Mutations at the interface between an antibody Fv and a bacterial DUF4242 domain-containing protein

The starting design was an antibody Fv that sat against a largely helical face of its target, a bacterial DUF4242 domain-containing protein. Nothing here was measured: the structures and all effects on binding were computed, and are at best plausible estimates.

Target sequence: MPKFVIERDLSPGQVPSDDQIREDSLKSLQVLRELGPETQWIQGYVTDDKIYCIYYAPDESLVLEHARRGGFRADRVTAVRRLLDPTNFQ

Starting design: VH: QVQLVQSGAEVKKPGASVKVSCKASGYNSKYGFMHWVRQAPGQGLEWMGEILGRNGKTNYNEKFNTRVTMTRDTSTSTVYMELSSLRSEDTAVYYCVLTMFVSVDLFKAYWGQGTTVTVSS VL: DIQLTQSPSFLSASVGDRVTITCSASTSINNLEWYQQKPGKAPKLLIYTVDKLQSGVPSRFSGSGSGTEFTLTISSLQPEDFATYYCHQIYGPTGTFGQGTKLEIK

Binder residues carry the prefix H: (heavy chain) or L: (light chain), and unprefixed residues belong to the target. Numbering is sequential along each chain and follows no antibody scheme.

In the starting model, H:Glu50 formed a salt bridge with Arg69 and L:Glu33 with Arg68. H:Phe33, H:Leu52 and H:Phe101 lay against Leu62, Leu35 and Leu64, respectively, while the light-chain loops reached the helix bearing Lys27. Each variant was made from the running best and compared with it.

The first mutation, H:p.Val104Tyr, replaced a CDR-H3 valine that only grazed Glu60 and Leu64. The variant was expected to bind about as well as the start and was not retained. The tyrosine packed against Leu64, Ala74 and Val77 and hydrogen-bonded to the backbone of Ala74 and Asp75. Why these added contacts brought no gain was unclear.

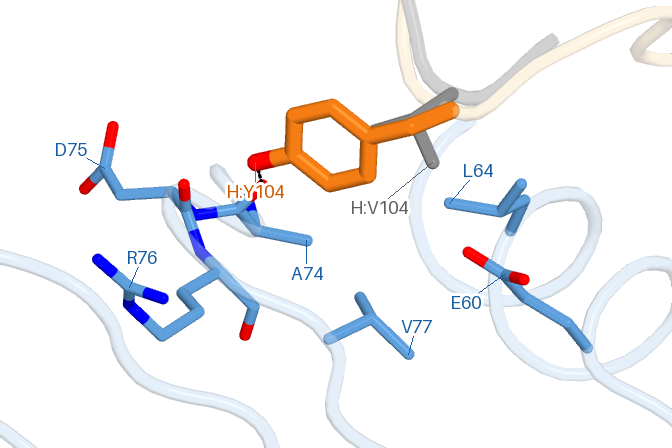
H:p.Val104Tyr near Leu64, Ala74, Asp75 and Val77, with the old side chain gray, the new one orange and target residues blue. Each close-up shows one of several predicted models, with close polar atoms joined by dashes; some don't hold up in repeat predictions, and the text doesn't count them.

In CDR-H1, H:p.Phe33Lys exchanged the ring lying against Leu62 and Glu65. This variant was expected to be a far weaker binder. It could not be placed reliably on the target, perhaps because a flexible, charged side chain was poor cover for a partly hydrophobic patch.

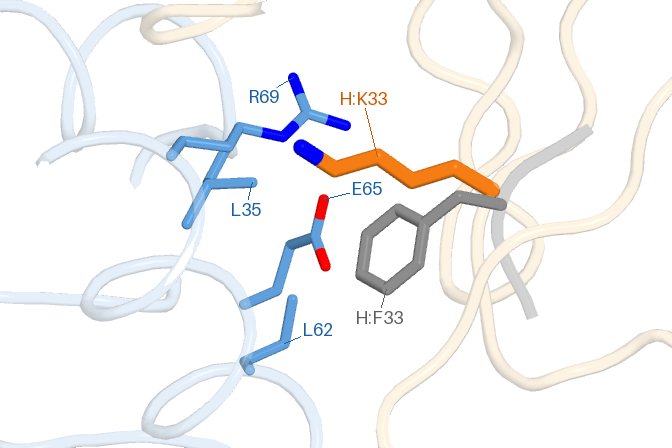
H:p.Phe33Lys overlaid on the earlier pose, with Leu35, Leu62, Glu65 and Arg69.

H:p.Glu50Tyr and L:p.Pro93Phe together replaced the salt-bridge partner of Arg69 and a CDR-L3 proline that brushed Gln30 and Glu34. A much weaker binder was expected. No dependable binding geometry emerged. Lost charge pairing or crowding by the new rings could have been responsible.

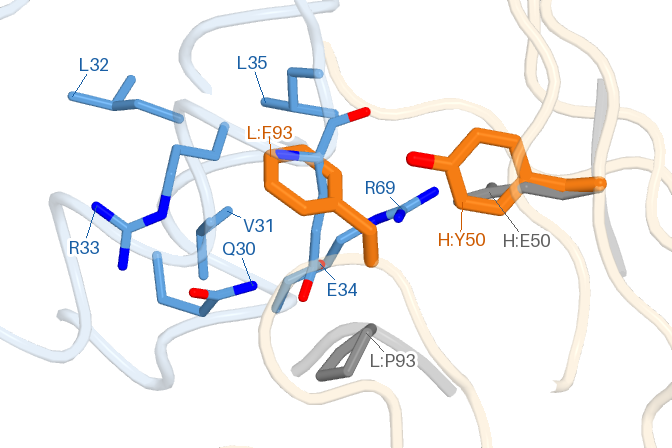
H:p.Glu50Tyr and L:p.Pro93Phe overlaid on the earlier pose, near Gln30, Glu34 and Arg69.

The pair H:p.Glu50Val and L:p.Glu33Asp altered the glutamates that held Arg69 and Arg68. The result was expected to be a far weaker binder, and its position on the target was uncertain. Valine has no charge and aspartate has a shorter reach, so both salt bridges may have suffered.

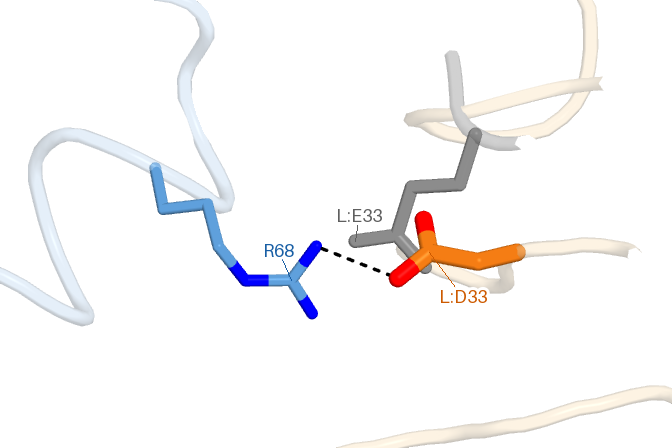
L:p.Glu33Asp beside Arg68.

H:p.Arg54Ser was combined with L:p.Asn31Tyr. The CDR-H2 arginine had touched Pro58 and paired with Asp59, and the CDR-L1 asparagine had hydrogen-bonded to the Arg68 backbone. Expected to be a stronger binder, this variant became the running best. H:Ser54 hydrogen-bonded to Glu38, while L:Tyr31 lay across Ala67, Arg68, Gly71 and Phe72 and hydrogen-bonded to the backbone of Phe72 and Ala74. The ring's broad footprint plausibly helped, but heavy-chain contacts also shifted, and this comparison could not separate the mutations.

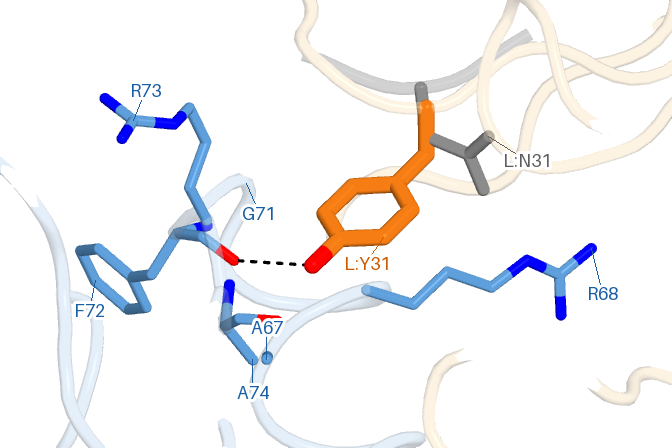
L:p.Asn31Tyr near Ala67, Arg68, Gly71, Phe72 and Ala74, with the old binder overlaid on the new pose.

At the same positions, H:p.Ser54Leu and L:p.Tyr31Asn replaced the serine bonded to Glu38 and the ring spanning Ala67 to Phe72. The variant was expected to be a weaker binder. The leucine rested against Glu38, and the restored asparagine scarcely reached Arg68. Lost tyrosine packing was a likely cause, although the serine's hydrogen bond had gone too.

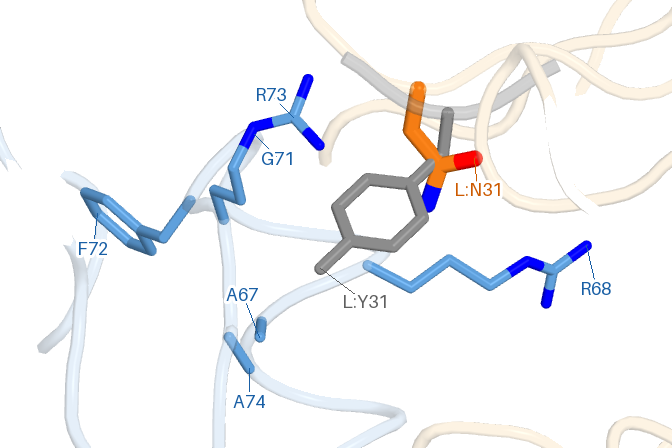
L:p.Tyr31Asn with Ala67, Arg68, Gly71 and Phe72.

L:p.Pro93Ser changed a proline that by then lay against Glu34. A stronger binder was expected, and the mutation was carried forward. The serine itself made only marginal contact with Glu34 and Arg69, but the backbone of neighbouring L:Gly92 gained a hydrogen bond to Arg69. Removing the proline's constraint may have let the loop settle more favourably.

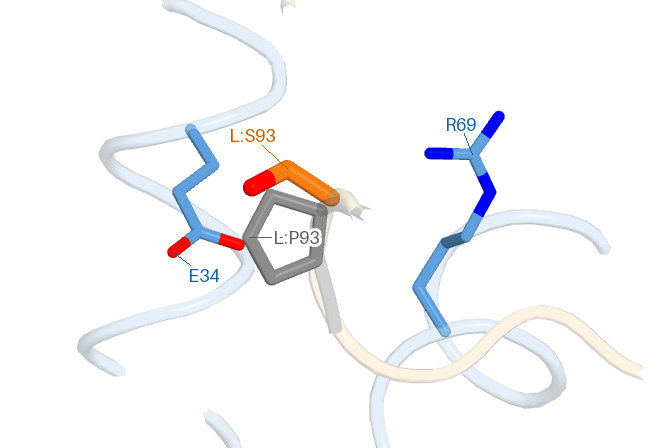
L:p.Pro93Ser with Glu34 and Arg69.

Nearby, L:p.Ile90Val shortened a side chain in contact with Arg68 and Arg69. This was expected to give a weaker binder. Valine reached only Arg68, and the bond from L:Gly92 to Arg69 disappeared. New hydrogen bonds from L:Ser93 to Glu34 and Arg69 apparently did not compensate for the looser fit.

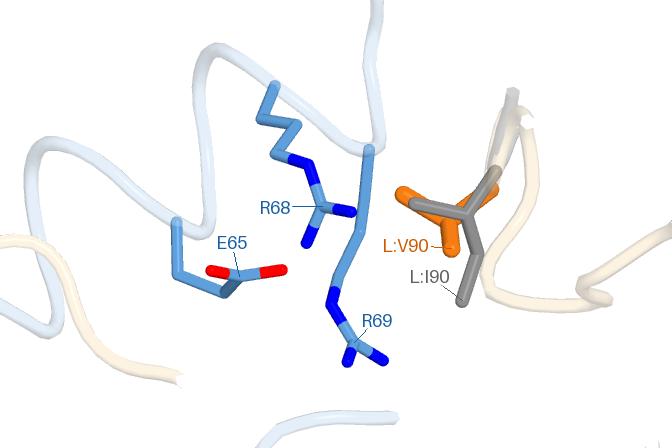
L:p.Ile90Val with Glu65, Arg68 and Arg69.

L:p.Tyr31Val acted alone on the ring covering Ala67, Arg68, Gly71 and Phe72. The expectation was for a weaker binder. Valine merely skimmed Arg68 and Arg69 and made no bond to the Phe72 backbone, suggesting that a small hydrophobic group lacked the reach for this site.

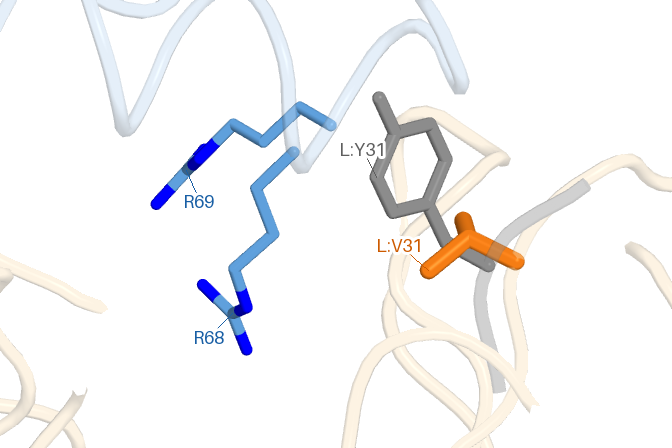
L:p.Tyr31Val near Arg68 and Arg69, with the old binder overlaid on the new pose.

L:p.Glu33Thr and L:p.Tyr91Trp replaced the partner of Arg68 and a CDR-L3 ring touching Lys27, Gly70 and Gly71. Together they were expected to produce a weaker binder. Threonine made no lasting contact, and tryptophan kept only Lys27. The missing salt bridge, the reduced packing or both could account for the decline.

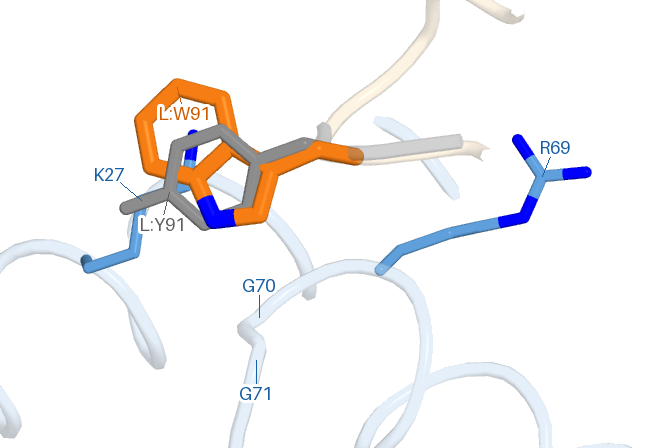
L:p.Tyr91Trp with Lys27, Arg69, Gly70 and Gly71.

L:p.Tyr31Arg put a long, charged side chain in place of the ring spanning Ala67 to Phe72. The variant was expected to be a weaker binder. Arginine preserved the hydrogen bond to the Phe72 backbone but packed only against Arg68, implying that this bond was insufficient without the ring's wider contact.

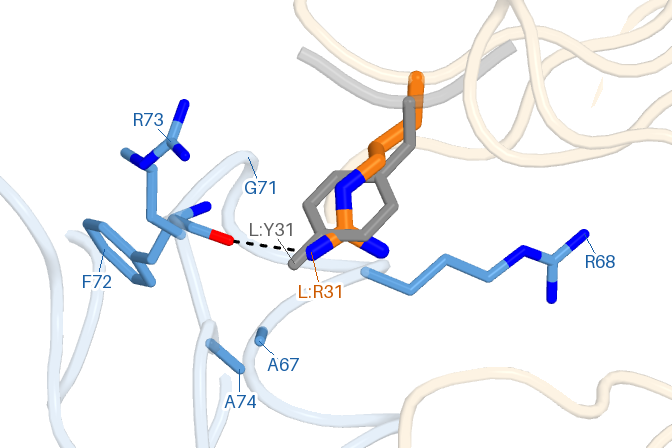
L:p.Tyr31Arg with Ala67, Arg68, Gly71 and Phe72.

H:p.Ser54Phe and L:p.Tyr91Asp exchanged the serine bonded to Glu38 and the tyrosine against Lys27, Gly70 and Gly71. This variant was expected to be a stronger binder and became the running best. H:Phe54 covered Glu38 and Leu62, and L:Asp91 formed a salt bridge with Lys27. Added hydrophobic burial and charge pairing were both plausible contributors, though neither was tested alone.

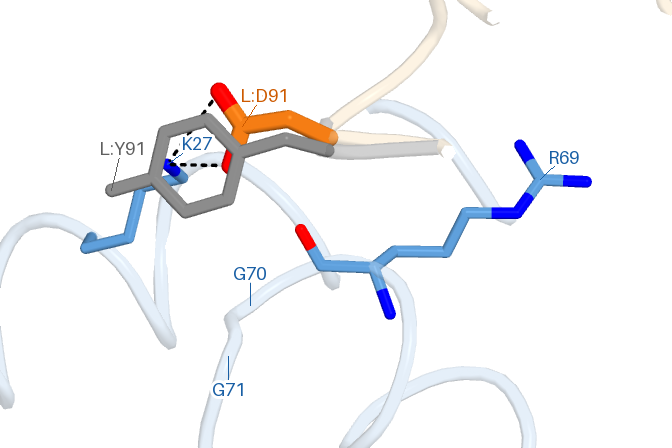
L:p.Tyr91Asp with Lys27, Arg69, Gly70 and Gly71.

H:p.Lys57Gly removed a CDR-H2 side chain resting on Glu34, while L:p.Tyr31Leu replaced the ring bonded to the Phe72 backbone. A far weaker binder was expected. Glycine had no stable contact, and leucine touched Arg68 and Gly71 without the hydrogen bond. These losses presumably outweighed a new salt bridge between L:Asp51 and Arg73.

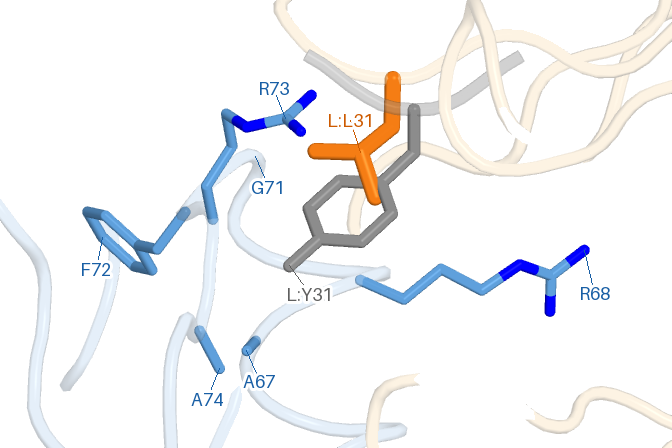
L:p.Tyr31Leu with Ala67, Arg68, Gly71 and Phe72.

H:p.Tyr31Arg and L:p.Ser93Ala changed the CDR-H1 tyrosine lying over Pro58, Asp59 and Leu62 and the serine just touching Glu34 and Arg69. The variant was expected to be neither a stronger nor a weaker binder, so the running best stood. Arginine paired with Asp59, and alanine met Glu34 through packing and a hydrogen bond from its own backbone. These gains may have balanced the lost ring contacts.

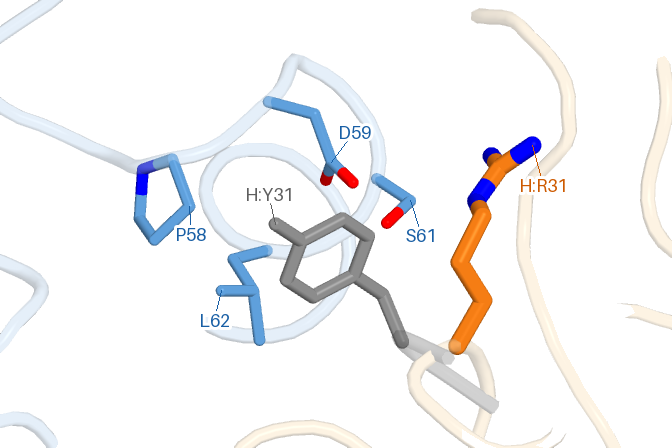
H:p.Tyr31Arg with Pro58, Asp59, Ser61 and Leu62.

H:p.His35Tyr and H:p.Val102His altered residues in glancing contact with Arg69 and Glu60, respectively. The variant was expected to be a much weaker binder. Its complex could not be modelled with confidence, and the sparse original contacts did not explain why. The larger side chains may have disturbed the binder's own loops.

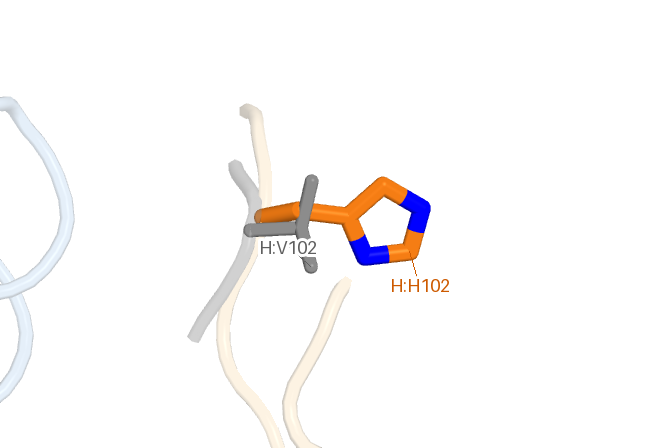
Close-up of H:p.Val102His.

The best design overall differed from the start by H:p.Arg54Phe, L:p.Asn31Tyr, L:p.Tyr91Asp and L:p.Pro93Ser. It was expected to be a far stronger binder than the starting Fv, and its interface was predicted with confidence.

Final design: VH: QVQLVQSGAEVKKPGASVKVSCKASGYNSKYGFMHWVRQAPGQGLEWMGEILGFNGKTNYNEKFNTRVTMTRDTSTSTVYMELSSLRSEDTAVYYCVLTMFVSVDLFKAYWGQGTTVTVSS VL: DIQLTQSPSFLSASVGDRVTITCSASTSINYLEWYQQKPGKAPKLLIYTVDKLQSGVPSRFSGSGSGTEFTLTISSLQPEDFATYYCHQIDGSTGTFGQGTKLEIK

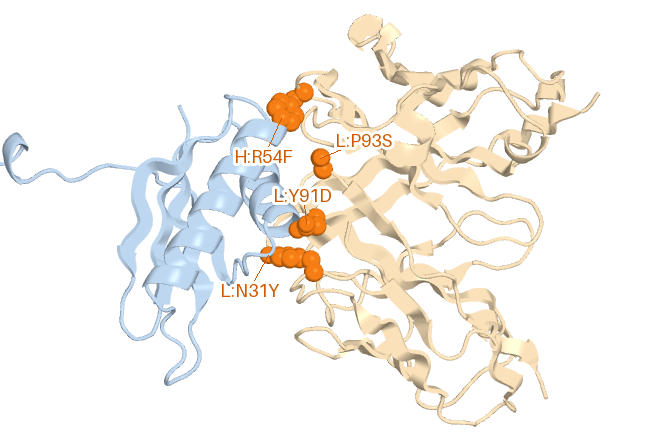
The final complex, with the target pale blue, the binder pale orange and side chains that differ from the start as orange spheres.

Overall, the predictions favoured a binder organised around Arg68 and Arg69, with glutamates at L:33 and H:50 pairing with their charges and isoleucine at L:90 packing against both. At L:31 they favoured tyrosine, which combined broad packing with a hydrogen bond to the Phe72 backbone. Serine was preferred to proline at L:93, and an acid at L:91 facing Lys27 was favoured jointly with phenylalanine at H:54. H:Phe33, H:Leu52, H:Phe101 and H:Val104 supplied hydrophobic cover for Leu35, Leu62 and Leu64.

The predictions disfavoured lysine at H:33, shortening L:Ile90 and replacing L:Tyr31. On the evidence of paired mutations only, they also argued against altering either glutamate, removing the H:Lys57 side chain, or enlarging H:His35 and H:Val102.